The target was a DUF2513 domain-containing protein from Listeria booriae, or possibly one domain of it. The site lay near its C-terminus, on two helical stretches and the loop between them.

Target sequence: MRINQDCIRDILLYIENLTLSEMQHGIESEELSEVEMLTEKYSKDDIVYSLIQLIDAGYLEGETYDYVYDPTSVRVDKITWEGHEFIDATRSETVWLKTKEKVSKLIGETSLAVLTQVATAVSKQLLGL

The binder was a 119-residue nanobody, which started as: QVQLQESGGGLVQAGGSLRLSCAASGSISSMDLLGWYRQAPGKLRELVAAILDGGIIVYADSVKGRFTISRDNAKNTVYLQMNSLKAEDTAVYYCNAVRTLESGFLHYWGQGTQVTVSS

Here is the predicted structure of the unmutated complex.
Amino acid sequence: MRINQDCIRDILLYIENLTLSEMQHGIESEELSEVEMLTEKYSKDDIVYSLIQLIDAGYLEGETYDYVYDPTSVRVDKITWEGHEFIDATRSETVWLKTKEKVSKLIGETSLAVLTQVATAVSKQLLGL
Amino acid sequence: QVQLQESGGGLVQAGGSLRLSCAASGSISSMDLLGWYRQAPGKLRELVAAILDGGIIVYADSVKGRFTISRDNAKNTVYLQMNSLKAEDTAVYYCNAVRTLESGFLHYWGQGTQVTVSS
Repeated sequence: MRINQDCIRDILLYIENLTLSEMQHGIESEELSEVEMLTEKYSKDDIVYSLIQLIDAGYLEGETYDYVYDPTSVRVDKITWEGHEFIDATRSETVWLKTKEKVSKLIGETSLAVLTQVATAVSKQLLGL
Repeated sequence: QVQLQESGGGLVQAGGSLRLSCAASGSISSMDLLGWYRQAPGKLRELVAAILDGGIIVYADSVKGRFTISRDNAKNTVYLQMNSLKAEDTAVYYCNAVRTLESGFLHYWGQGTQVTVSS
């Protein structure tokens, strides 16, 4: 499975909008796989794989569970500081599209950390900073 | 076309420093990316640091705060200053440059220089 960068961003944006009471016991991949905003664009495999990658990269805190007869399940407990930095850097659609274009053409496949650094710089360039 | 040649690799103790240089046979001022990649045995080549067009500088998480990429356009040279070296930094380091064309892009690669960090 390849990382779906749009899925990564959309998952983080969705979770960011949840209240503390909605996140009180975490949110499961089964719940996220029923969110229309995500399921309209992404398969369950995309969503689950993206959650695993976000946890492995330290953008989400959570746990991964393997089952004998069912697909892997993920519980998300919170967005980390690094996850919030990514969201802040990539929130603008214009910044996101320019970031993806620049990374895709010049670097290719890379880490979320590199994407965040490029997005931050693109955002500053658009503001004239 | 442009040829890239790395230098400055070698054996160094953990905690030590090295400075890699990449001399280009032509102008680097018009490149859309100047960067360093590395490849350790049994691993995929990974981006270490790059300078993108518009002056954007990026680092891999594993080297951030320890490595510094820079360039000297007058000398057509790209540098990688590597401080606080760790055993996991052991790899062949490759210089890379990218020029965007209307129909694609051109990648230029050096032959690589070995960096070995001993404990």

The structures and binding effects described here were all predicted by computer, and none was measured. Numbering runs sequentially along each chain and follows no antibody scheme.

On the target, K102 and K105 sat on the first helix, L106 and I107 in the loop, and V114, Q117, V118, A121 and Q125 on the helix beyond. The starting nanobody met the hydrophobic loop with D32 and L33 of CDR1, framework L47, L52 of CDR2 and V98 of CDR3. CDR2 also reached both helices.

Round 1 made two CDR2 substitutions, L52F and V58T, and the model found the result far less likely to bind. L52 had rested against the target's K102, L106 and I107, and V58 against V114 and Q117. The variant could not be placed reliably, so its contacts were unknown. A bulky ring may have crowded the loop, or threonine's hydroxyl may have suited V114 poorly.

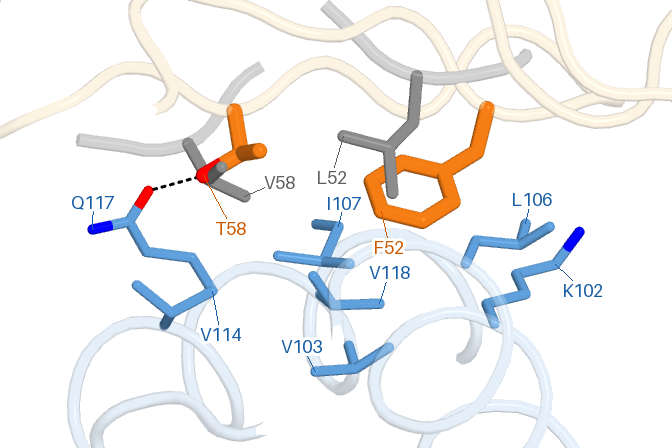
L52F and V58T near target K102, L106, I107, V114 and Q117, with old side chains in gray, new ones in orange and target residues in blue. Here and below, any dashes link polar atoms that lie close in one sampled model; the text follows the consensus of the predictions, so the two can differ.

Round 2 tried D32E and D53V on the starting design, and predicted binding again became much less likely. D32 had touched the target's L106, while D53 in CDR2 had formed a salt bridge with K102. No trustworthy pose emerged. Valine cannot pair with a lysine's charge, which was a plausible cause, although the longer glutamate could also have contributed.

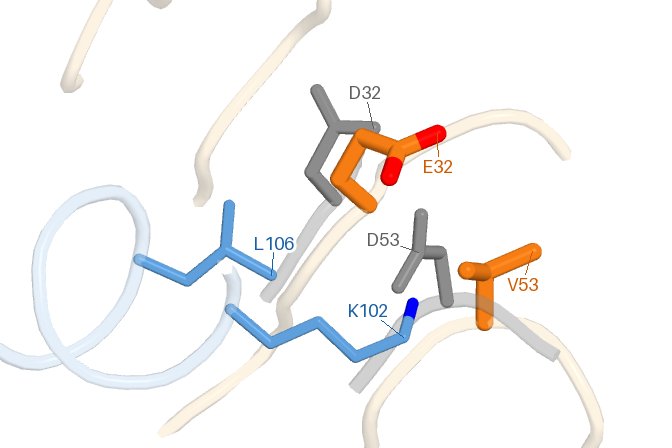
D32E and D53V beside target K102 and L106.

Round 3 combined L52I with F105L in CDR3, giving a design more likely to bind, by the model. The binder's F105 had only grazed the target's K105, whereas leucine settled against it, perhaps fitting the lysine's hydrocarbon stem better. I52 kept the contact with target K102 but gave up L106 and I107, and the binder's G54 lost its backbone hydrogen bond to Q125. Neither substitution was tested alone, and both were carried forward in the best design so far.

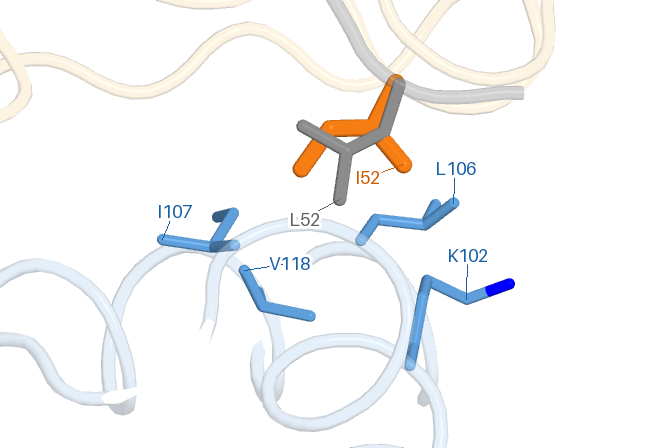
L52I among target K102, L106, I107 and V118.

In round 4, V58I and L105I left the modelled chance of binding about where it was, so neither was kept. I58 still met the target's Q117 but exchanged V114 for V118, and the binder's I56 lost touch with K102. I105 lay against target K105 as leucine had. The pair seemed mostly to trade one nonpolar contact for another.

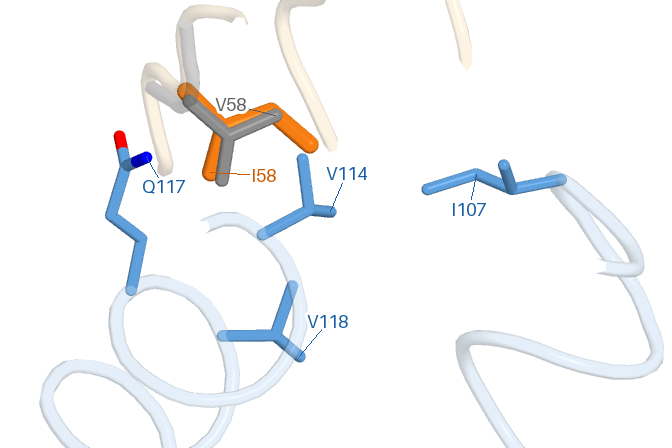
V58I with target I107, V114, Q117 and V118.

Round 5 changed CDR3 with T100I and L105H. The model rated this about as likely to bind as the best design so far, which stayed in place. Threonine had touched the target's K105, and isoleucine reached L106 as well. However, H105 only brushed that lysine, and the binder's D32 came away from L106, so gains and losses may have cancelled.

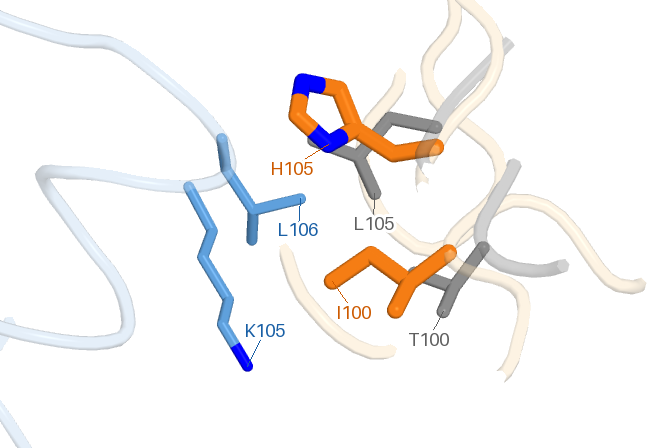
T100I and L105H next to target K105 and L106.

Round 6 introduced L33R and L105I, which made binding less likely in the model. Where L33 had touched the target's L106, arginine lay along K102 and K105 and hydrogen-bonded to the K102 backbone. The binder's Y37 and H107 gained contact with I107, while D32, L47 and V98 lost their loop contacts. Arginine also put a positive charge close to target K105. That repulsion was a reasonable suspect, since I105 kept its contact and had been tolerated in round 4.

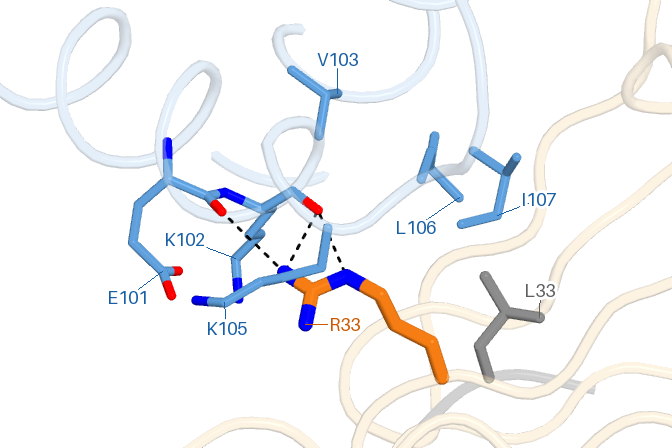
L33R near target E101, K102, K105, L106 and I107.

With I56L and L105I, round 7 produced no real change in the predicted likelihood of binding, and both were dropped. I56 in CDR2 had spanned the target's K102, A121 and Q125, but leucine held only A121. The binder's V58 also lost V114, while I105 stayed against target K105. The contacts did not explain why these losses cost so little.

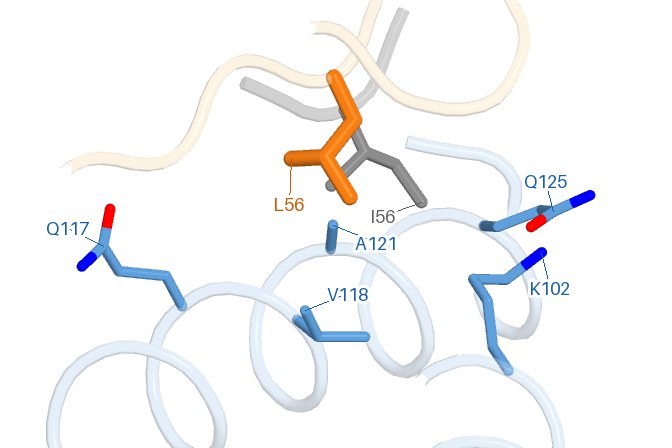
I56L with target K102, V118, A121 and Q125.

Round 8 brought in I52Q and I56H, and the variant was far less likely to bind, by the model. Both isoleucines had leaned on the target's K102, with I56 also covering A121 and Q125. The model found no dependable arrangement for the new complex. Two more polar side chains probably made a poor cover for this largely nonpolar surface, though their effects could not be separated.

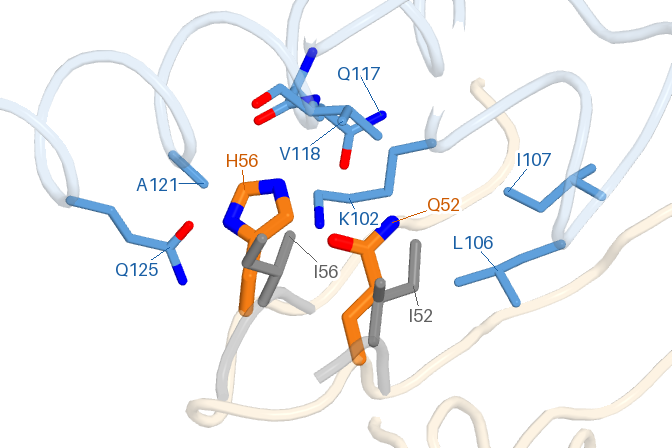
I52Q and I56H laid onto the earlier design's pose, near target K102, L106, I107, A121 and Q125.

Round 9 paired the reversion I52L with Y59F, and computed binding was about as likely as before, so the round 3 design stood. L52 regained the target's L106 and I107, and the hydrogen bond from binder G54 to Q125 returned. Position 59 in CDR2 bonded to target Q117 through its backbone, which phenylalanine could do just as tyrosine had.

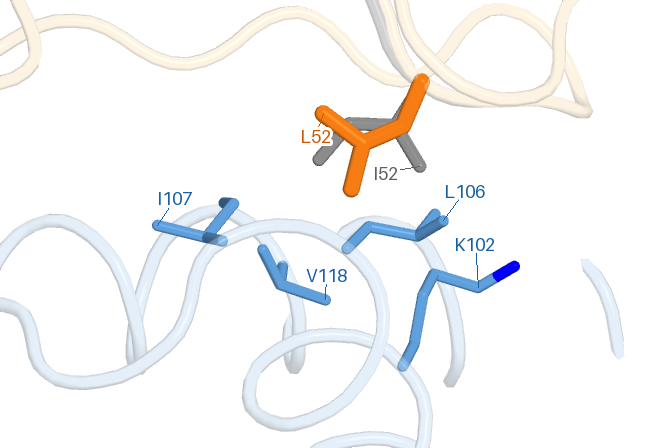
I52L beside target K102, L106, I107 and V118.

Round 10 put I52L together with I56L, and the predicted likelihood of binding fell sharply. L52 again added the target's L106 and I107 to its K102 contact, while L56 kept A121 and exchanged K102 and Q125 for V118. Each substitution had appeared in a neutral pair before, which suggested that these neighboring positions depended on each other. The contacts alone did not account for so large a drop.

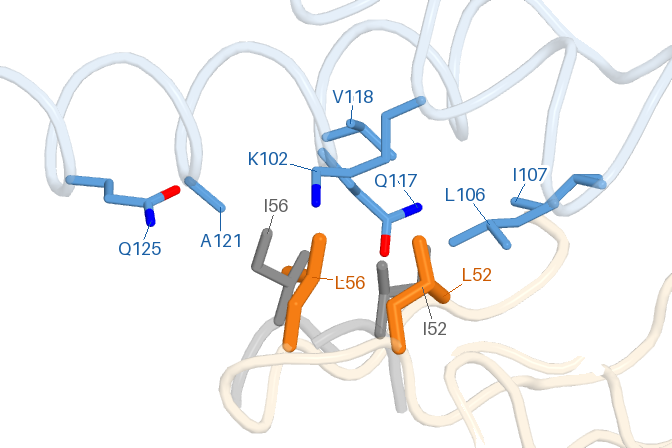
I52L and I56L among target K102, L106, I107, V118, A121 and Q125.

In round 11, I57P and Y59G gave a nanobody that the model judged less likely to bind. Position 57 only skimmed the target's Q117 before and after, and G59 kept the backbone hydrogen bond to it, but the binder's I56 lost K102. Proline restricts a backbone and glycine loosens it, so the pair may have unsettled the strand presenting I56 and V58.

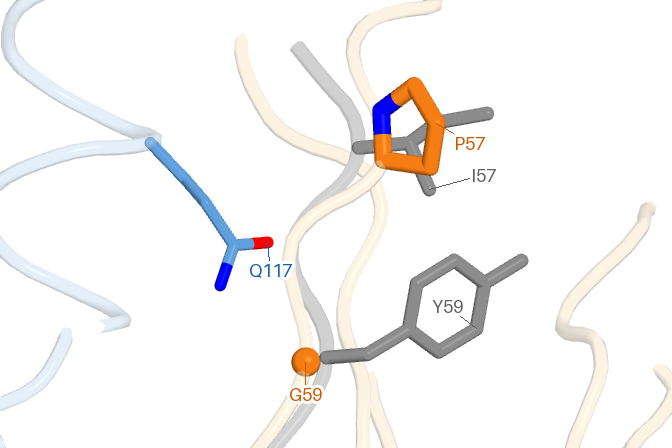
I57P and Y59G alongside target Q117.

Round 12 tested I52L with V58I, which lowered the modelled chance of binding. L52 recovered its loop contacts and the binder's T100 gained a hydrogen bond to target K105. I58, however, kept only Q117, losing V114 without picking up V118 as it had in round 4. Poorer coverage of that helix may have outweighed the gains.

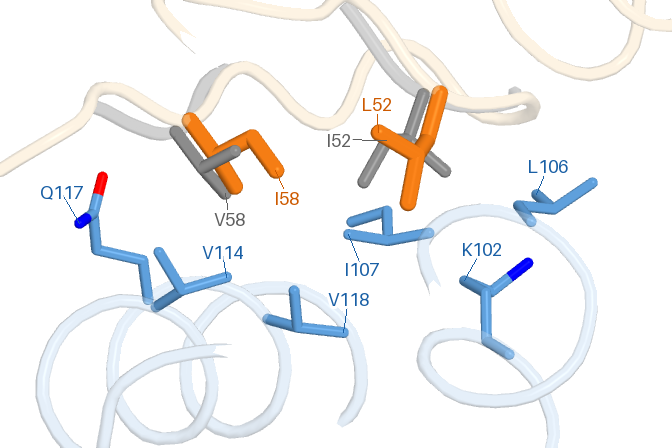
I52L and V58I with target K102, L106, I107, V114, Q117 and V118.

After L33Y and V58L in round 13, binding was much less likely, by the model. L33 had sat against the target's L106, and V58 against V114 and Q117, but the variant's placement was too uncertain to read. Both replacements were larger, so crowding at either position was a possible cause.

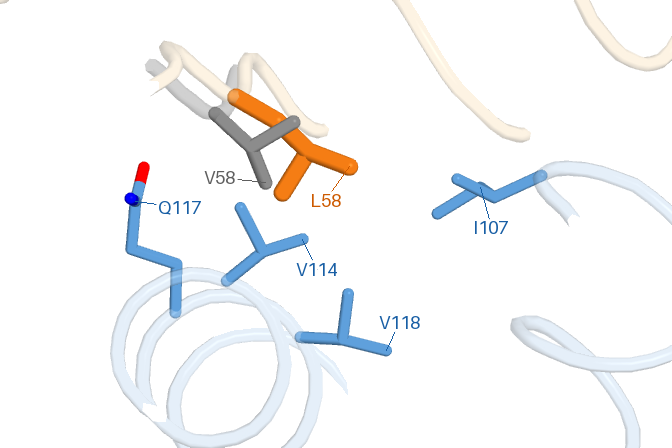
V58L near target I107, V114, Q117 and V118.

Round 14 made L33V and G55D, and the model found this design far more likely to bind. The smaller V33 touched the target's K105 instead of L106. In CDR2, G55 had made no consistent contact, whereas aspartate hydrogen-bonded to target Q125. The binder's framework Y37 now lay against I107 and hydrogen-bonded to its backbone, and I52 reached L106, while D32, L47 and V98 lost their loop contacts.

A similar rearrangement had accompanied L33R in round 6, so valine may have allowed it without the charge penalty. The new bond to Q125 could have mattered just as much. Both substitutions were carried into the best design so far.

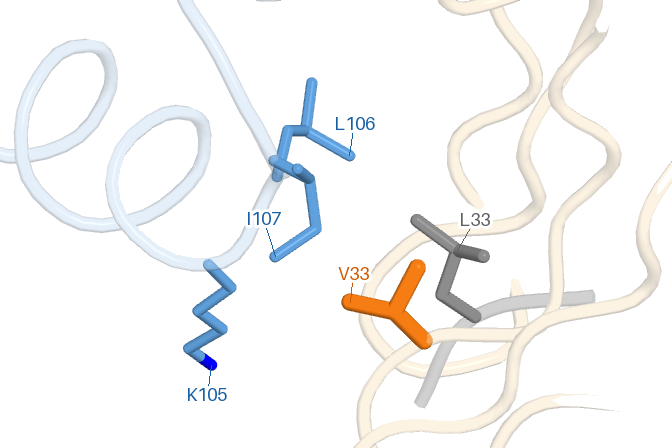
L33V beside target K105, L106 and I107.

Round 15 added D32K and Y59H to that design, making predicted binding far less likely. D32 had been lying against the target's K105, but lysine met L106 instead, perhaps pushed off by the like charge. The binder's V33 also shifted to L106, I52 moved from L106 to I107, and Y37 no longer nestled against I107. H59 kept the backbone bond to target Q117, which pointed toward D32K without isolating it.

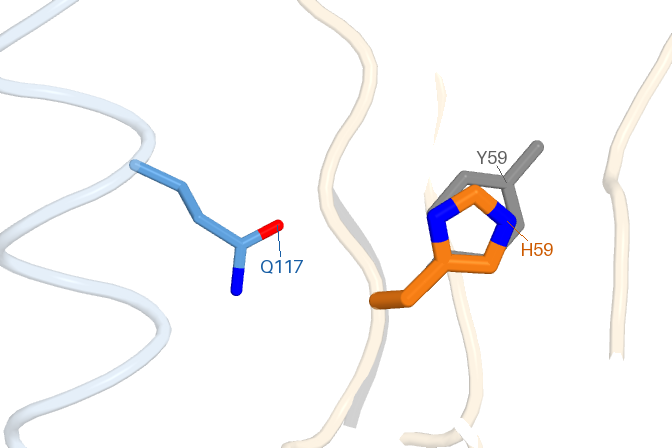
Y59H next to target Q117.

The best design overall came from round 14. It carried L33V, L52I, G55D and F105L, had a confidently predicted interface, and was far more likely to bind than the starting nanobody, by the model.

Final sequence: QVQLQESGGGLVQAGGSLRLSCAASGSISSMDVLGWYRQAPGKLRELVAAIIDGDIIVYADSVKGRFTISRDNAKNTVYLQMNSLKAEDTAVYYCNAVRTLESGLLHYWGQGTQVTVSS

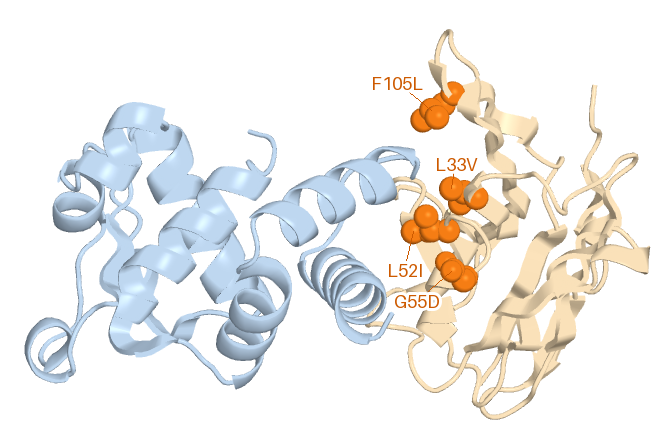
The whole final complex, with the target in pale blue, the binder in pale orange and the side chains that differ from the start as orange spheres.

For this target, the predictions favored a core of branched aliphatic side chains in CDR2: I52 against the target's K102 and L106, I56 across K102, V118, A121 and Q125, and V58 against V114 and Q117. Modest nonpolar side chains at binder positions 33 and 105 met target K105, while the aromatic Y37, H107 and W109 gathered around target I107 and L47 covered V114.

Around that core, the predictions favored aspartates. D32 lay against target K105, D53 formed salt bridges with K102 and K105 despite the nearby E101, and D55 hydrogen-bonded to Q125. Binder position 59 contributed through its backbone and appeared to accept phenylalanine as well as tyrosine.

Because substitutions came in pairs, the things to avoid remained inferences. The model disfavored designs with a positive charge at binder position 32 or 33, no acid at 53, bulky rings at 33 or 52, polar residues at 52 and 56, or proline and glycine at 57 and 59. Even conservative swaps at 52, 56 and 58 that were tolerated in one pairing made predicted binding less likely in another, so those positions are best chosen together.